Biochemist: The target is the acyl-CoA-binding protein from Solimonas sp. K1W22B-7: MRTPPLFLLALMSDLKQIFEAAMSRLRLTGSRSAITQEQALRLHALHLQALHGDAASQRMTFADLDERSRHEAWIRLRGMSRDDAMRRYIAEVEDIFALQRRA

The starting minibinder is: SREERQKIYQEAVKEYKQALARIKKLDLSPEEKKALGDKEDAKLMEKYEKELEKNGVDPDSADLILIILFNKVRAASQ

The two are predicted to dock like this:
């Protein structure tokens, strides 16, 4: 049985670092009001999937329609790996800022 | 607790609605009102991010939830 090479462990570490940088970039932007409802919902679901994995299937009571919508967006990502959730989050953040550069 | 977090979300929405209503009444240009609205958005997001963190919501999750809620407030105010 082989352990992963050290350079592969470094690449995995780079993904988490890039993911954390994307979150920080989003938090520090002065244009958060330009993020659409659909973008924010996708980012929120991807963030939960990256941090926690699959949503719990047993939650049946929600405080309001907004909480339900956020949870349902997360449920739709069931089966997505944490790494894939990080990659999609990073790509979505890049798309948001690419559009802002054009404006 | 979950109940405390929901109360914080409701208060954040209420405070942002009141801020937008105050700005709307000012005798200012649309550009000046937008700038004030953006400043209120940033101020309230920082305030309520901290409140949510004290109640167990990490700052990045808190920011996204507040963005979602504040987008709905702005859409309803038009």
């Amino acid at each position: 049985m082989r352990t992963p090479p050290l350079f592969l462990l470094a690449l995995m570490s780079d993904l988490k670092q890039i993911f954390e940088a994307a979150m920080s970039r989003l938090r520090l932007t002065g244009s958060r009001s330009a993020i659409t409802q659909e973008q924010a919902l996708r980012l929120h679901a991807l963030h939960l999937q990256a941090l926690h994995g699959d949503a719990a299937s047993q939650r049946m009571t929600f405080a309001d329609l907004d909480e339900r919508s956020r949870h349902e967006a997360w449920i739709r990502l069931r089966g997505m790996s944490r790494d894939d959730a990080m990659r999609r989050y990073i790509a979505e953040v890049e798309d948001i800022f690419a559009l802002q550069r054009r404006a | 607790s979950r109940e405390e977090r929901q109360k914080i979300y409701q208060e954040a929405v209420k405070e942002y609605k009141q801020a937008l209503a105050r700005i709307k009444k000012l005798d200012l240009s649309p550009e000046e009102k937008k700038a004030l609205g953006d400043k209120e958005d940033a101020k309230l997001m920082e305030k309520y991010e901290k409140e949510l963190e004290k109640n167990g919501v990490d700052p990045d999750s808190a920011d996204l939830i507040l963005i979602i809620l504040f987008n709905k407030v702005r859409a309803a105010s038009q």

Structural biologist: Every structure and binding effect here is a prediction, not a measurement.

Biochemist: The first round puts glutamate in place of binder Ala42, which grazes target Arg32 from helix 2. Is predicted binding worse?

Structural biologist: No, it's comparable, so the starting design remains the incumbent. Glu42 finds no lasting partner. Binder Glu49 gains a salt bridge to target Arg32, while binder Asp38 loses its hydrogen bond to target Ser33.

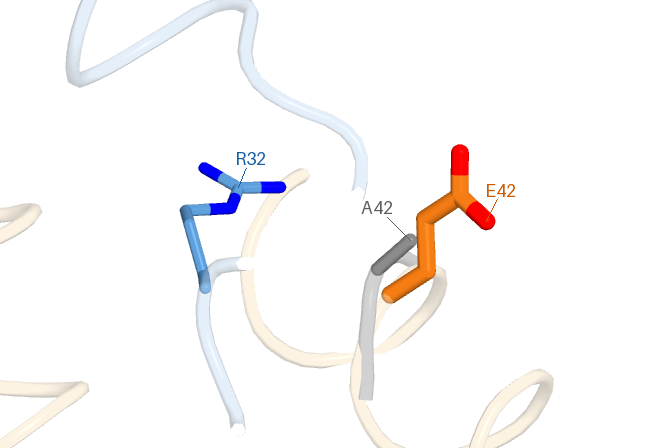
Glutamate in place of Ala42 near target Arg32, with the old side chain gray, the new orange and the target blue. Dashes in these pictures mark polar contacts in a single prediction; some don't hold up in repeat predictions, and the text doesn't count them.

Biochemist: Next is tyrosine in place of binder Ser61, which hydrogen-bonds to target His47 from helix 3. True or false: predicted binding weakens.

Structural biologist: True, greatly. No reliable binding arrangement emerges; the ring is probably too bulky for serine's spot.

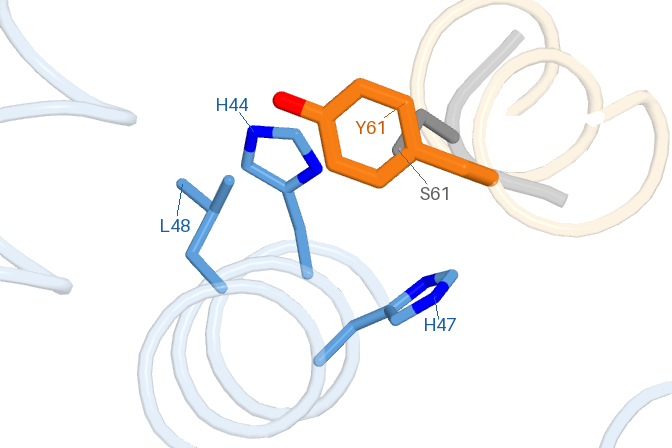
Tyrosine in place of Ser61, with target His44, His47 and Leu48.

Biochemist: Helix 3 gets valine in place of Ile68, which rests against target Ala40, Leu41 and Arg70, and histidine in place of Leu69, which touches target Asp66. True or false: predicted affinity rises.

Structural biologist: False; it plummets, and the binder's placement becomes uncertain. A shorter side chain and a more polar one could each weaken packing.

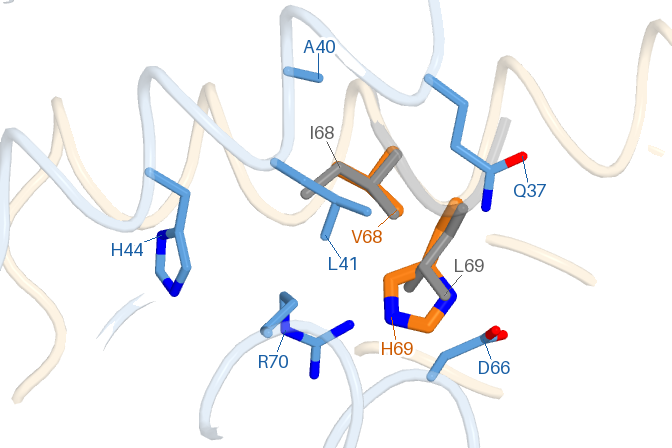
Valine and histidine in place of Ile68 and Leu69, near target Ala40, Leu41, Asp66 and Arg70.

Biochemist: Helix 2 gets glutamate in place of Leu36, which has no stable target contact, and isoleucine in place of Met45, which lies against target Arg32. Is predicted affinity enhanced?

Structural biologist: Yes, and this becomes the incumbent. Ile45 still meets target Arg32, and Glu36 has no steady partner. The stiffer isoleucine may pack better, but neither edit can be credited alone.

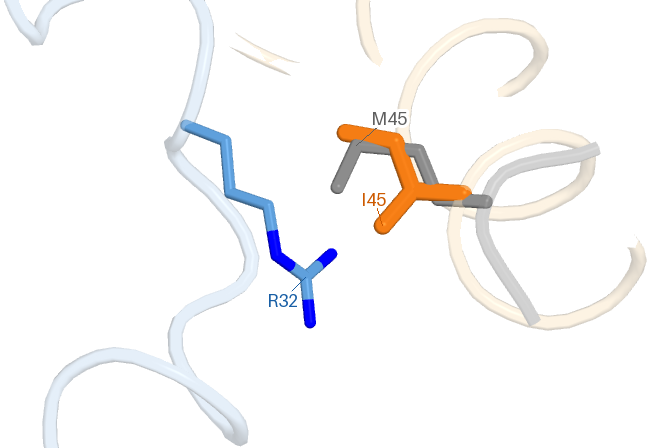
Isoleucine in place of Met45, with target Arg32.

Biochemist: Now lysine in place of binder Arg2, which hydrogen-bonds to target Thr61's backbone and pairs with target Glu67, plus methionine in place of binder Leu64, nestled against target Leu26, Leu43 and His44. Is predicted binding worse?

Structural biologist: Yes, far worse. Lys2 keeps both interactions, Met64 trades target Leu26 for Ala40, and binder Arg74 leaves target Ser33. Leucine's branched shape may fit better, though either edit could be responsible.

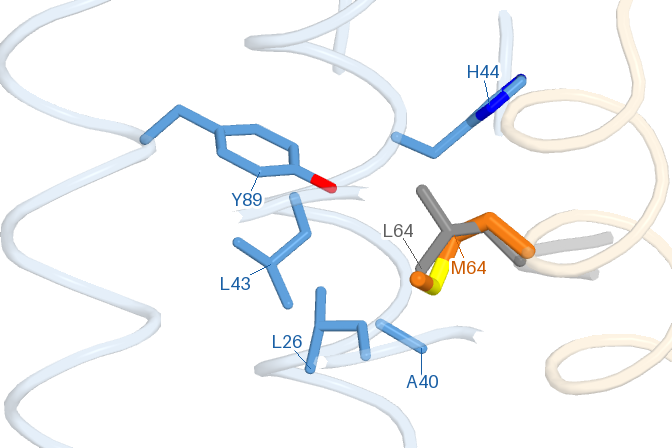
Methionine in place of Leu64, with target Leu26, Ala40, Leu43 and His44.

Biochemist: Glutamate in place of binder Ala42 returns, now on the incumbent, where alanine still grazes target Arg32. True or false: predicted binding loosens.

Structural biologist: True, drastically, leaving no trustworthy arrangement. Its effect seems to depend on having Glu36 and Ile45 in the binder, though the contacts don't show why.

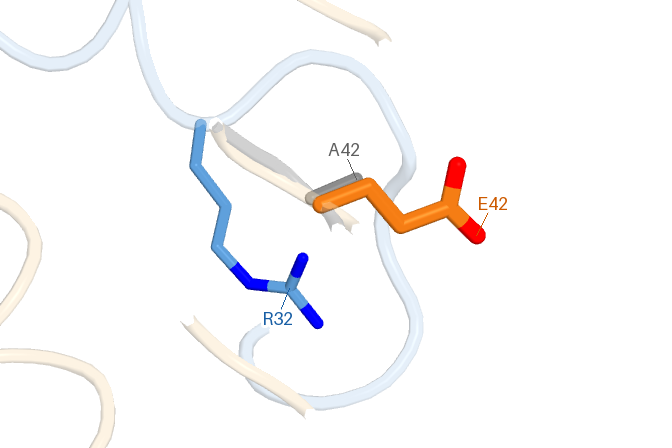
Glutamate in place of Ala42, overlaid on the earlier design's pose, near target Arg32.

Biochemist: Helix 3 gets isoleucine in place of Leu69, against target Asp66, and serine in place of Arg74, against target Ser33. True or false: predicted affinity improves.

Structural biologist: False; it drops sharply. Ile69 keeps its partner and Ser74 hydrogen-bonds to target Arg32. Salt bridges form elsewhere, but binder Asp38 loses target Ser33 and binder Leu64 loses target Leu26. Those losses may outweigh the gains.

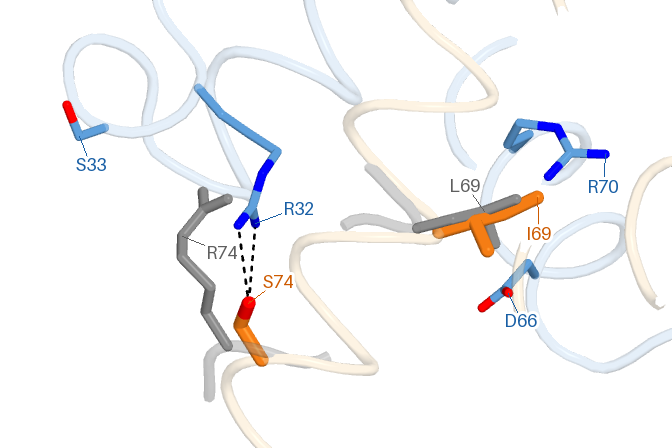
Isoleucine and serine in place of Leu69 and Arg74, near target Arg32, Ser33 and Asp66.

Biochemist: Does lysine in place of binder Glu49, which brushes target Arg27 from helix 2, enhance predicted affinity?

Structural biologist: No, it's greatly diminished. Lys49 sits near target Arg32, so repulsion between positive charges is a likely cause. Binder Leu64 and Asn71 also lose target Leu26 and Gln37, respectively.

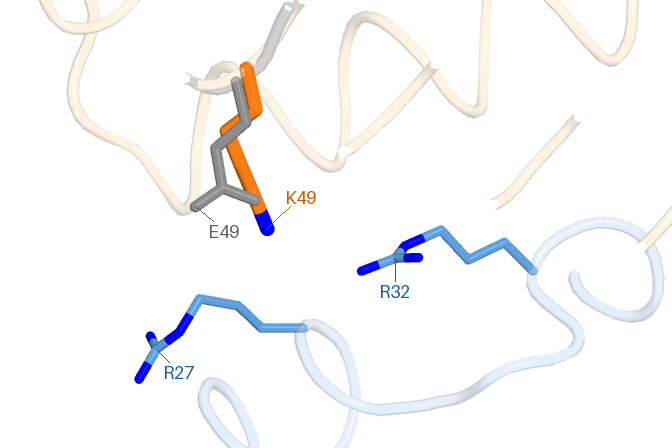
Lysine in place of Glu49, with target Arg27 and Arg32.

Biochemist: Next come glutamate in place of binder Asp58, a loop residue skimming target His47, and lysine in place of binder Asn71, which hydrogen-bonds to target Gln37 and the Ile35 backbone. Is predicted binding worse?

Structural biologist: Yes, much worse. Glu58 stays peripheral. Lys71 bonds to the target backbone at Ser33 and Ile35 but merely leans on Gln37. Binder Asp38 and Ser61 lose their hydrogen bonds, so the longer side chains may shift the fit.

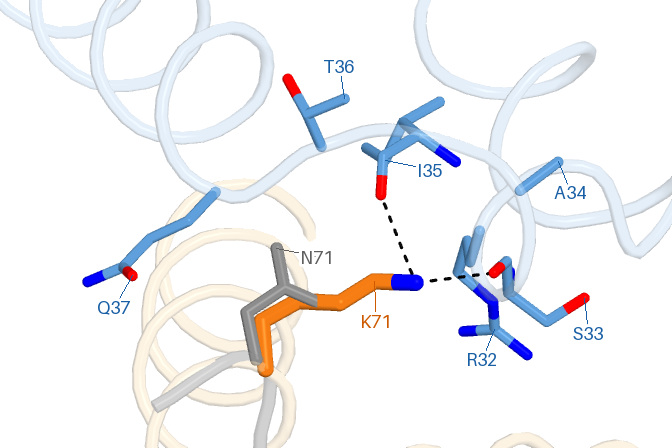
Lysine in place of Asn71, with target Ser33, Ile35 and Gln37.

Biochemist: Helix 2 gets leucine in place of Asp38, which hydrogen-bonds to target Ser33, and aspartate in place of Ala42, just touching target Arg32. True or false: predicted binding weakens.

Structural biologist: True. Leu38 touches target Ser33 but cannot hydrogen-bond through its side chain, while Asp42 only skims target Gly30 and Arg32. The missing bond may matter, as may another acid at 42.

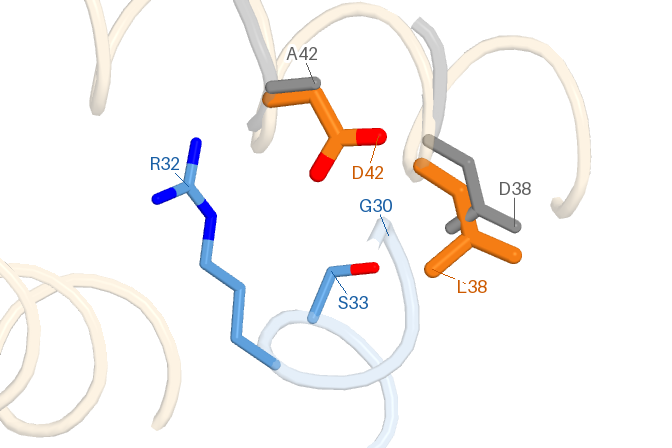
Leucine and aspartate in place of Asp38 and Ala42, with target Gly30, Arg32 and Ser33.

Biochemist: Now glutamate in place of binder Asp41, lightly touching target Arg32 and Ser33. True or false: predicted affinity goes up.

Structural biologist: True, making this the incumbent. Glu41's contacts remain faint, but binder Glu49 and Asp63 gain salt bridges to target Arg27. The benefit may be indirect, perhaps because glutamate favors helices more than aspartate does.

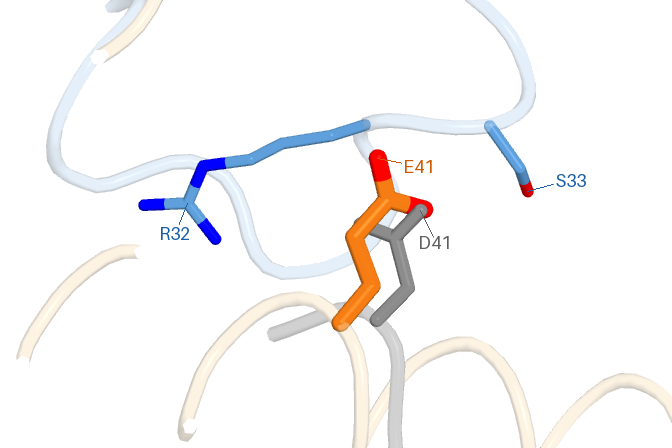
Glutamate in place of Asp41, with target Arg32 and Ser33.

Biochemist: Does arginine in place of binder Gln6, resting on target Ala63 from helix 1, enhance predicted affinity?

Structural biologist: No, it's comparable, so Gln6 stays. Arg6 keeps that contact. Both new bridges to target Arg27 vanish, as does binder Ile45's packing, suggesting these aren't essential.

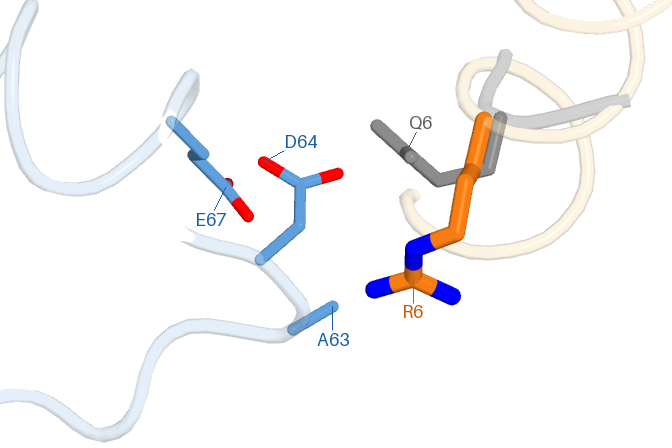
Arginine in place of Gln6, with target Ala63, Asp64 and Glu67.

Biochemist: With isoleucine in place of binder Glu49, now paired with target Arg27, is predicted binding worse?

Structural biologist: No, it's similar, and Glu49 stays. Ile49 hardly reaches target Arg27, while binder Glu46 and Asp63 pair with target Arg32, perhaps compensating. Lysine's problem here was probably its positive charge more than the missing acid.

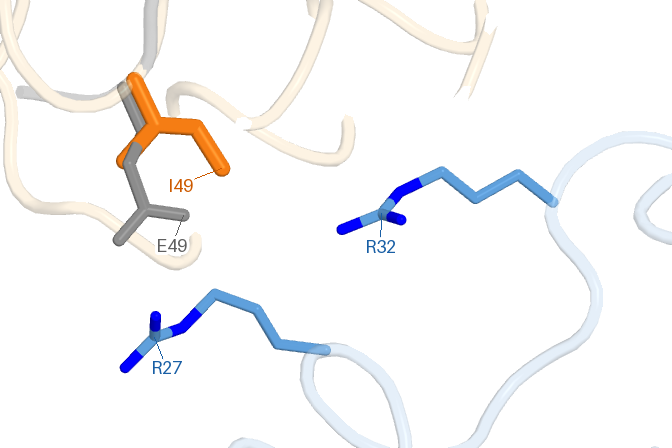
Isoleucine in place of Glu49, with target Arg27 and Arg32.

Biochemist: Helix 3 gets leucine in place of Ile67, against target Arg32 and Ile35, and histidine in place of Lys72, salt-bridged to target Asp66. True or false: predicted binding weakens.

Structural biologist: True, severely, with no dependable placement. Histidine, usually neutral, is a poor partner for aspartate, and leucine branches differently; either might be the cause.

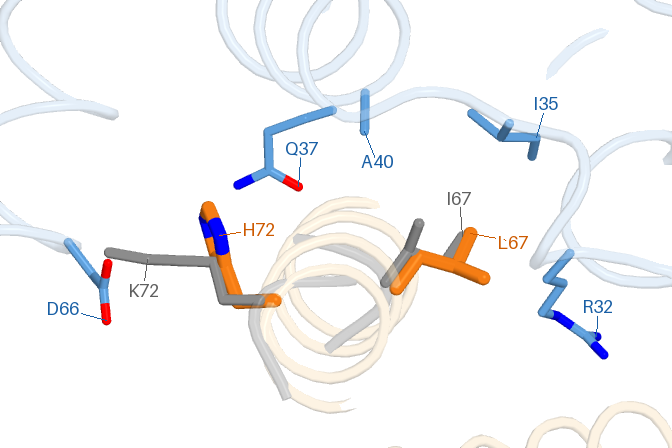
Leucine and histidine in place of Ile67 and Lys72, overlaid on the earlier design's pose, near target Arg32, Ile35 and Asp66.

Biochemist: Next is glutamate in place of binder Ala35, on helix 2 without steady target contact. True or false: predicted affinity rises.

Structural biologist: False; it stays level, so Ala35 remains. Glu35 is likewise away from the target, though binder Ile45 slips off target Arg32.

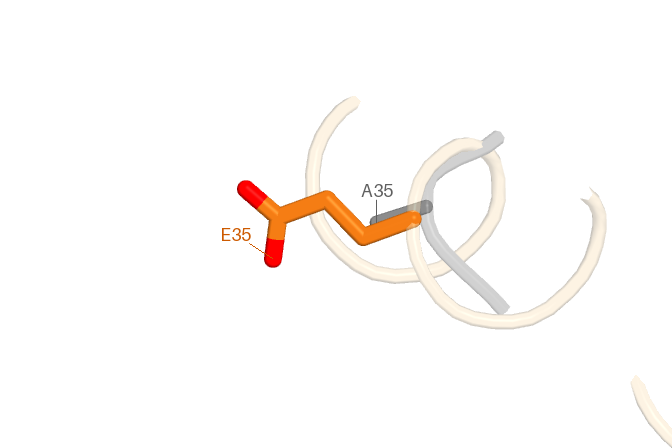
Glutamate in place of Ala35, with no target residue close enough to draw.

Biochemist: Does lysine in place of binder Glu51, also on helix 2 without a lasting target partner, enhance predicted affinity?

Structural biologist: No, it's comparable, and the incumbent stands. Lys51 doesn't engage the target either, which probably makes this charge reversal tolerable.

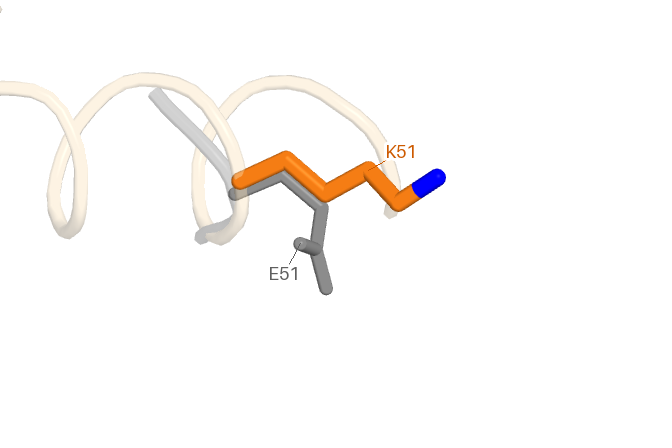
Lysine in place of Glu51, with no target residue nearby.

Biochemist: Which design comes out best overall?

Structural biologist: The one carrying Glu36, Glu41 and Ile45, confidently modelled and predicted to bind far better than the start: SREERQKIYQEAVKEYKQALARIKKLDLSPEEKKAEGDKEEAKLIEKYEKELEKNGVDPDSADLILIILFNKVRAASQ

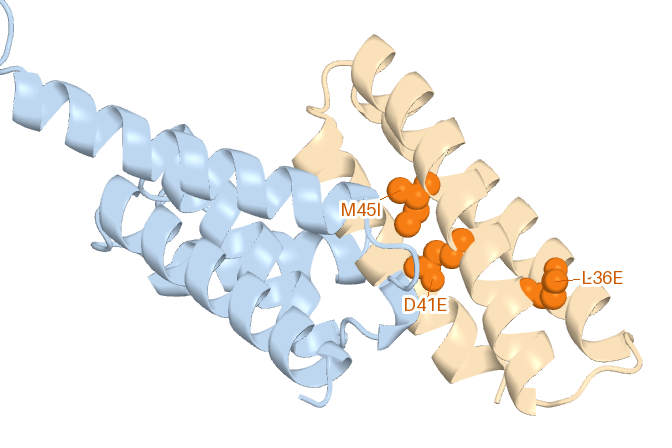
The final complex, target pale blue and binder pale orange, with changed side chains as orange spheres.

Biochemist: What does this target want from a binder?

Structural biologist: The predictions favor keeping helix 3's hydrophobic face: Leu64 against target Leu43 and His44, Ile65 against His44 and Arg70, Ile67 against Arg32 and Ile35, Ile68 against Ala40 and Leu41, and Leu69 against Asp66.

Around it, they favor compact polar residues: binder Ser61 for target His47, Asn71 for Gln37, and Asp38 for Ser31 and Ser33. Charges should be complementary, with binder Asp60 and Asp63 facing target Arg27, Arg2 facing Glu67, and Lys72 facing Asp66.

Both predicted gains come from helix 2, where positions 35 and 51 also tolerate change. The predictions discourage a bulky ring at binder position 61, a positive charge at 49 and, in the improved binder, an acid at 42. Even conservative swaps on helix 3 look risky, although they came in pairs, leaving individual blame uncertain.